# Designing a nanobody against a Curtobacterium DUF6188 family protein

Target, a DUF6188 family protein from Curtobacterium: MAEVSVEDVPLRLAGETVDAIWVDHMLRLLFSSGATVGLECPFTFGASADSSNVFDPDGDKAALAPLLRLHTVSATKAFVKGSVLTIEFADGAYLSAGPDPAFESWHYTGPETPPNRIIIMPGGDPAIWLQEAE

Starting nanobody (both chains are numbered sequentially): QVQLVESGGGLVQAGGSLRLSCAASGFTVSDSDMWWYRQAPGKEREWVAAILSDDGLTWYADSVKGRFTISRDNAKNTVYLQMNSLKPEDTAVYYCNVKPPGYYRSRERYWGQGTQVTVSA

Predicted structure:
């Protein structure tokens, strides 16, 4: 049972600044390391874990406006637990994205060559691509 | 318009092999993430294998790892699932699925009609 846990994938997010925010059929955050986070299903965002709301990237785009505060803000902490991604930001903001029962929910692409990647499959099973030993 | 047509299913004895094909039209398979799913009677549809557009990375569900191989032939715009060492529990309708690049809703997918695989003891 020596397989990789999604919780152990090194995320190149902490200490990195949000350089760009893309909204199309998903919300994507581009970090200064070159890493990206894509959010395809509803996720939680706000001033803290206790003061946050649910946002749907595939819903009303105008409702996503509060996410724009993240541009130029650094992530201070980023981790995965139980297929839930949590990112904490220097301005106190909190983002959390969990699995969806029917759809891929969030994904991460690292800046490595080839990139480390995580896709959370429907129901929460992680698909993980890690570059060979570094 | 996006269309996916699966073929290659059939009846096979346990331990046997089959190769499924997913012929695509309306998009280029190398530009899209392509997936195989399966659904056994009375069960929910589950993912089986994936091949990613940019770097051709593959991923497999634990139940098929080492036995199944996903691949693509860009000249034929077709994705394959080579299924070896088949077991009765692999019996299901197999579907290919695409998330094409660009202007679609994130929760929409294009599916084929499916192809039946039956593995007898």
């Amino acid at each position: 049972m020596a397989e990789v846990s999604v919780e152990d994938v090194p995320l190149r997010l902490a200490g990195e600044t949000v350089d760009a925010i893309w909204v199309d059929h998903m919300l994507r955050l581009l970090f200064s390391s070159g890493a990206t986070v894509g959010l395809e299903c509803p996720f939680t965002f706000g001033a803290s874990a206790d003061s946050s709301n649910v946002f749907d990237p595939d819903g009303d785009k105008a409702a996503l406006a509060p996410l724009l505060r993240l541009h130029t803000v650094s992530a201070t902490k980023a981790f995965v637990k139980g297929s839930v991604l949590t990112i904490e930001f220097a301005d106190g903001a909190y983002l959390s994205a969990g699995p969806d029962p029917a759809f891929e929910s969030w994904h991460y692409t690292g800046p490595e060559t080839p990139p480390n990647r995580i896709i959370i499959m429907p129901g929460g099973d992680p698909a993980i691509w890690l570059q060979e030993a570094e | 318009q996006v269309q996916l047509v699966e073929s290659g299913g059939g009846l096979v004895q346990a331990g046997g092999s089959l190769r499924l094909s997913c012929a695509a039209s309306g998009f280029t398979v190398s530009d899209s993430d392509m997936w195989w799913y399966r659904q056994a009677p009375g069960k929910e549809r589950e993912w089986v294998a994936a091949i990613l557009s940019d770097d051709g990375l593959t991923w497999y569900a634990d139940s098929v790892k080492g036995r199944f191989t996903i691949s693509r032939d860009n000249a034929k715009n077709t994705v394959y699932l080579q299924m070896n060492s088949l077991k009765p529990e692999d019996t299901a309708v197999y579907y290919c699925n695409v998330k094409p690049p660009g202007y679609y809703r994130s929760r929409e997918r294009y599916w084929g009609q499916g192809t039946q695989v039956t593995v007898s003891a």

All structures and outcomes here were computed with a structural model, so they are likely but have not been verified by experiment.

## The CDR3 and CDR2 contacts

The first step, R107Y in the binder's CDR3, left the modelled interaction about as strong as before. Arg107 had formed a salt bridge with the target's Asp56 and rested against its Cys41, Asp58 and Phe103. The uncharged tyrosine found no lasting partner, and the binder shifted, giving up some contacts at Trp59 and Ser106. These losses do not explain the unchanged outcome. The starting design remained the current lead.

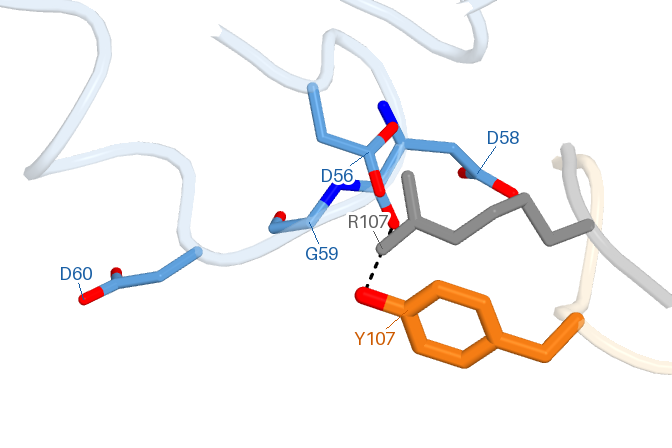
R107Y near the target's Asp56 and Asp58, with the old side chain in gray, the new one in orange and target residues in blue. In every panel, a dashed line is a polar contact in that particular model; the description keeps to bonds found in a majority of the models.

Step 2 combined L52E in CDR2 with R107M, and the predicted effect was negative. Leu52 had lain against the target's Trp129. The pair put a charge at that hydrophobic contact and removed one facing the target's aspartates. Either could have hurt, but the variant could not be placed reliably, so the cause stayed uncertain.

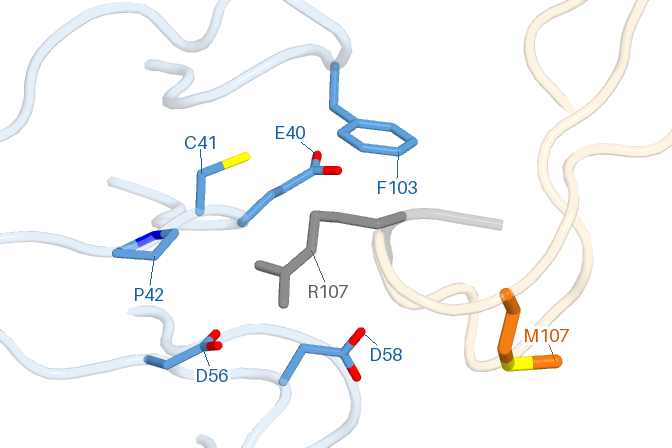
R107M, overlaid on the earlier pose, near the target's Asp56, Asp58 and Phe103.

With W59L and R107W in step 3, the modelled interaction got weaker. The broad ring of Trp59 in CDR2 had covered the target's Ala127 and Trp129. Leucine offers less surface, and tryptophan at 107 cannot form a salt bridge, but no dependable binding geometry emerged to test either explanation.

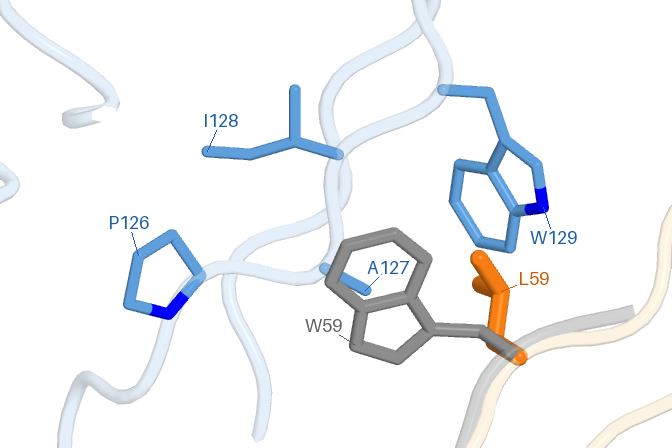
W59L, overlaid on the earlier pose, beside the target's Ala127 and Trp129.

Step 4, S106H in CDR3, had a neutral predicted effect. Ser106 had nestled against the target's His25 and Glu40, hydrogen bonding to their backbone, whereas the bulkier histidine only grazed the target's Asp58. The serine's bonds were apparently dispensable.

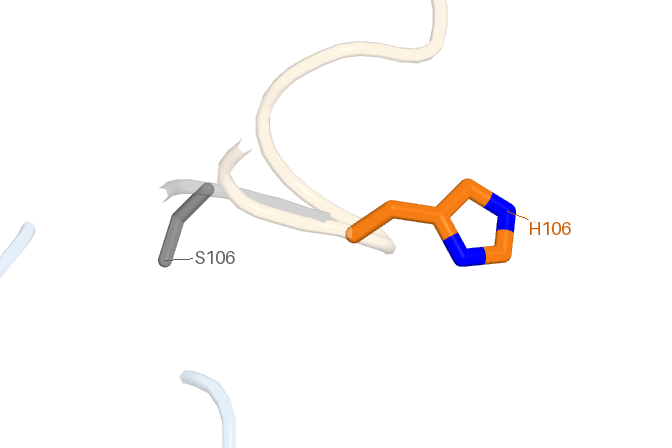
S106H, with no target residue close enough to be drawn.

Pairing L52S with S106K in step 5 also made little predicted difference. Ser52 traded the contact with the target's Trp129 for a hydrogen bond to its Arg117. Lys106 gave up the serine's contacts and bonded through its own backbone to the target's Asp58, while Arg107 gained hydrogen bonds to that aspartate and to the backbone of the target's Glu40. Gains and losses may have cancelled.

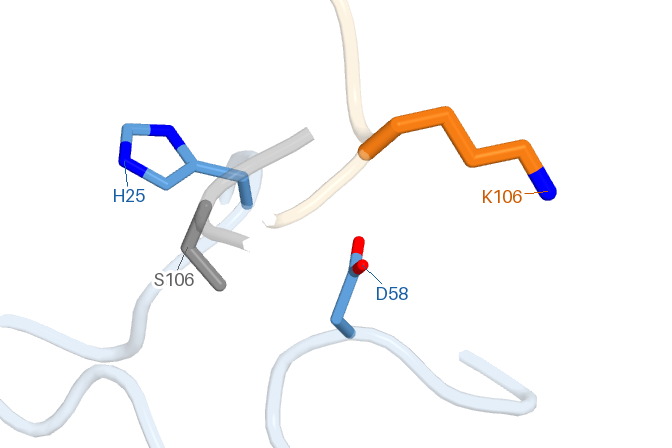
S106K near the target's His25 and Asp58.

In step 6, K99Q and R107Y together weakened the modelled interaction. Lys99 in CDR3 had formed a salt bridge with the target's Glu40, and the variant, lacking both positive charges, had no trustworthy pose. Since R107Y alone had been tolerated, losing Lys99 probably mattered, at least once Arg107 was gone. None of the mutations so far was kept.

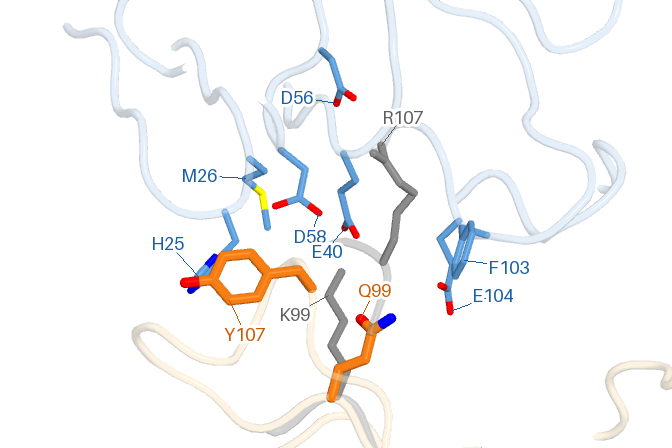
K99Q and R107Y, overlaid on the earlier pose, near the target's Glu40, Asp56 and Asp58.

## CDR2 and the target strands around Ile119

Step 7 introduced L52I and S53G, and the modelled interaction got much stronger. Where Leu52 had touched the target's Trp129, Ile52 sat against its Ile119. Position 53 made no persistent contact as either serine or glycine. Elsewhere, the binder's Trp35 reached the target's Pro122 and Leu57 settled against its Arg117, while Arg107 exchanged contact with the target's Cys41 for a hydrogen bond to the Glu40 backbone. The binder seemed to seat better on the strands, although this step could not divide the credit. Both mutations were carried forward in the current lead.

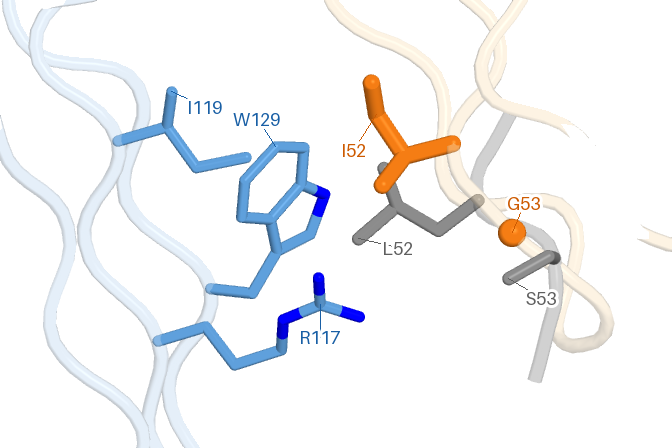
L52I and S53G beside the target's Arg117, Ile119 and Trp129.

Step 8 made the reversion I52L while retaining Gly53, with a negative predicted effect. Leucine left the target's Ile119 for its Arg117 and Trp129, and the binder's Leu57 lost its hold on Arg117. A new salt bridge from the binder's Asp54 to that arginine did not compensate. This isolated a contribution from Ile52. The two side chains are equal in size, so isoleucine's branch near the backbone probably gave the better fit.

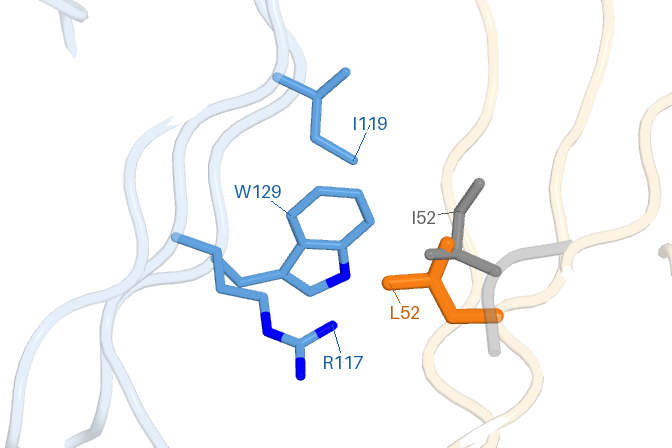
I52L among the target's Arg117, Ile119 and Trp129.

The modelled interaction was essentially unchanged by step 9, D55E in CDR2. Asp55 had formed a salt bridge with the target's Arg117, and the longer glutamate held no steady contact. That bridge evidently contributed little, and the current lead kept aspartate.

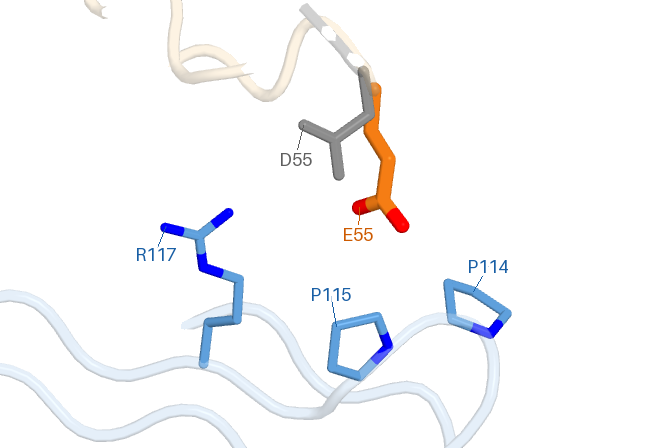
D55E near the target's Pro114, Pro115 and Arg117.

When step 10 combined D55E with R107Q, the predicted effect was negative. This time Glu55 preserved the bridge to the target's Arg117. Gln107, however, lost the arginine's salt bridges to the target's Asp56 and Asp58, its bond to the Glu40 backbone and its contact with Phe103. The binder's Tyr104 and Arg105 picked up contacts nearby without making up the difference. As D55E alone had been neutral, R107Q was the likelier cause.

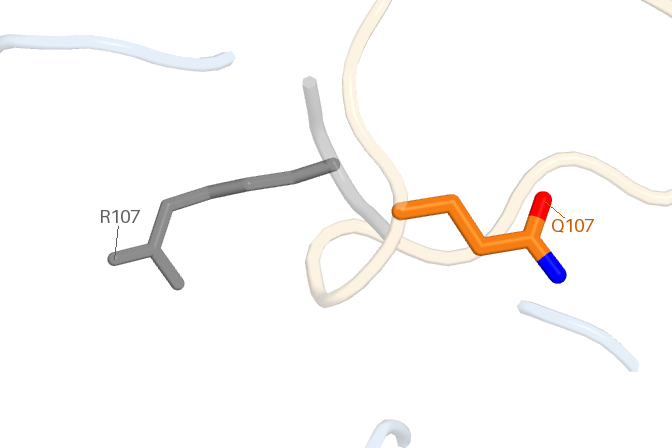
R107Q, with no target residue close enough to be drawn.

## The central surface and its flanking loops

Step 11, W35N with S106L, made the modelled interaction much weaker. Trp35 in CDR1 had spanned the target's Glu104, Met121 and Pro122 and hydrogen bonded to the glutamate, while Ser106 now only brushed the target's His25 and Asp58. The variant's placement was too uncertain to assign contacts. Shrinking the large ring to asparagine was the more plausible culprit, given that position 106 had tolerated other residues, but neither mutation was tested alone.

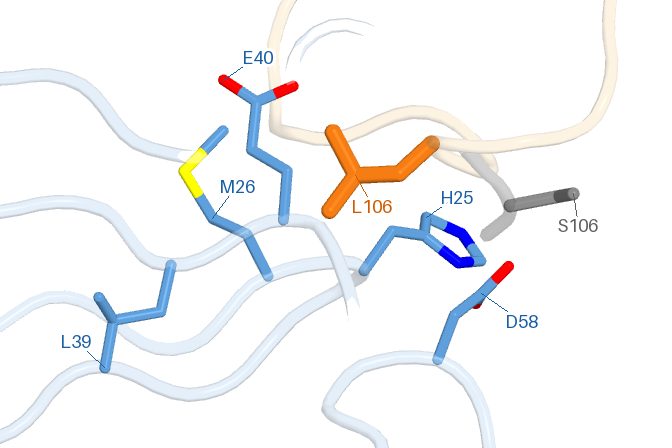
S106L near the target's His25, Glu40 and Asp58.

The predicted effect of step 12, Y104R and R109S in CDR3, was strongly negative. The binder's Tyr104 had made only glancing contact with the target's His25, whereas Arg104 lay against it, hydrogen bonded to it and formed a salt bridge with the target's Glu40. Ser109, however, lost the bridge from Arg109 to the target's Glu104. The binder's Trp35 and Ile52 also came away from the target's Pro122 and Ile119, respectively. New polar contacts apparently could not offset these losses, whichever mutation caused them.

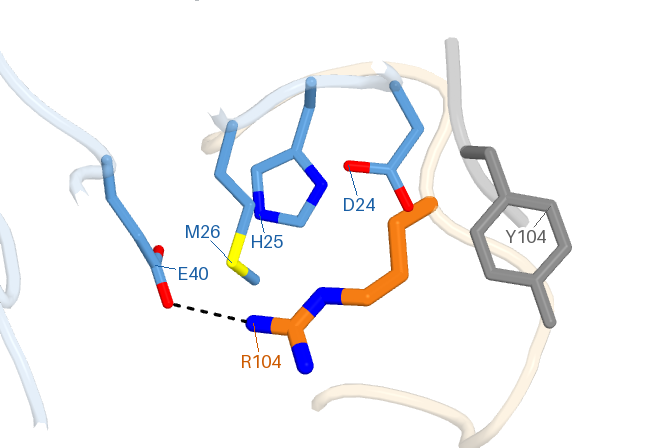
Y104R beside the target's Asp24, His25, Met26 and Glu40.

Step 13 was I52P, which greatly weakened the modelled interaction. Proline did not maintain the isoleucine's contact with the target's Ile119, and the binder's Leu57 again parted from the target's Arg117. Proline's short ring and constrained backbone probably disturbed the fit of CDR2.

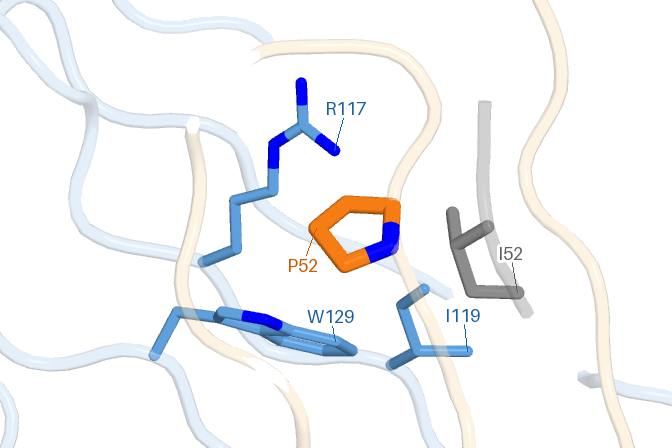
I52P near the target's Arg117, Ile119 and Trp129.

L57I and R107P, in step 14, had a large negative predicted effect. Leu57 had rested on the target's Arg117 and Trp129, but isoleucine only skimmed Trp129. Pro107 gave up the arginine's salt bridges and other contacts for a faint touch on the target's His25. The binder shifted and its Trp59 left the target's Trp129, although its Asp33 and Ile52 found the target's Arg117 and Met121, respectively. With both loops altered, neither mutation could be singled out. The current lead was still the design from step 7.

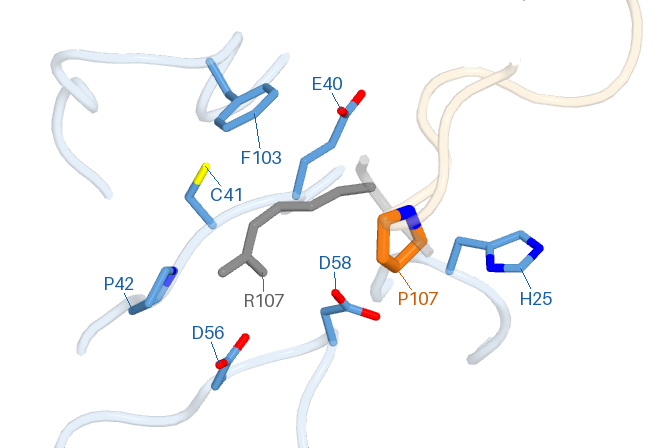
R107P near the target's His25, Glu40, Asp56 and Asp58.

In step 15, E108K in CDR3 made the modelled interaction much stronger. The binder's Glu108 had lacked a stable partner. Lys108 lay against the target's His25, formed a salt bridge with its Glu40 and hydrogen bonded to the backbone of both. Reversing the charge probably suited this acidic region, and backbone carbonyls are good acceptors for lysine's ammonium group. The binder's Trp111 also gained contact with the target's Phe103. The gain came even though Arg107 released the target's Glu40, Asp56 and Phe103, and the binder's Asp62 approached the like-charged target Asp125. The mutation was kept.

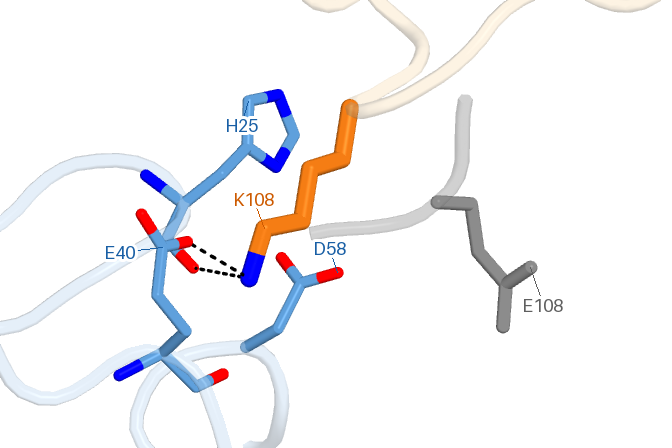
E108K beside the target's His25, Glu40 and Asp58.

## The assembled interface

The best design overall carried L52I, S53G and E108K. It had a confidently modelled interface and a far stronger predicted interaction than the starting nanobody.

Final sequence: QVQLVESGGGLVQAGGSLRLSCAASGFTVSDSDMWWYRQAPGKEREWVAAIIGDDGLTWYADSVKGRFTISRDNAKNTVYLQMNSLKPEDTAVYYCNVKPPGYYRSRKRYWGQGTQVTVSA

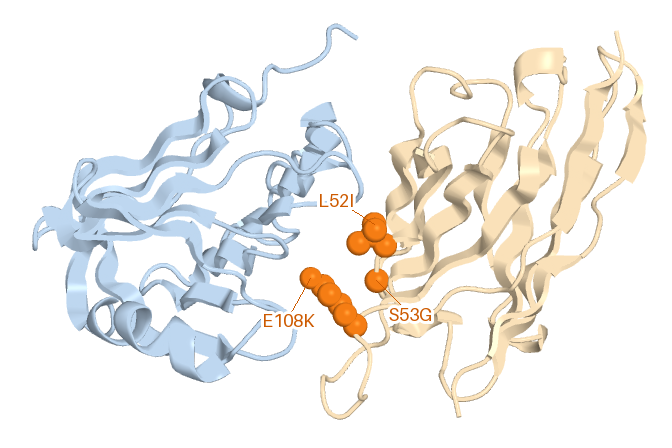
The final complex, with the target in pale blue, the binder in pale orange and the side chains that differ from the start as orange spheres.

The predictions favor a binder that covers the target's strands with well-fitted hydrophobic side chains. Isoleucine at binder position 52 met the target's Ile119 and outperformed both leucine and proline. Around it, the binder's Trp35, Trp47, Leu57 and Trp59 covered the target's Arg117, Met121, Pro122, Ala127 and Trp129. The binder's Tyr37 and Trp111 flanked the target's Phe103, and its Tyr103 lay on the target's Asp24, Met26 and Arg28, although these three binder positions were never varied.

Toward the acidic loops, the predictions favor positive charge in CDR3. The clearest case was Lys108 at the target's His25 and Glu40, joined by Lys99 at Glu40 and Glu104 and by Arg109 at Glu104. The value of the binder's Arg107 depended on context, while positions 55 and 106 tolerated some change.

The predictions argue against glutamate at binder position 108 and leucine or proline at 52. More tentatively, because the evidence came from paired mutations, they discourage shrinking Trp35 or Trp59, replacing Leu57, removing the charge at 99 or 109, and placing proline at 107.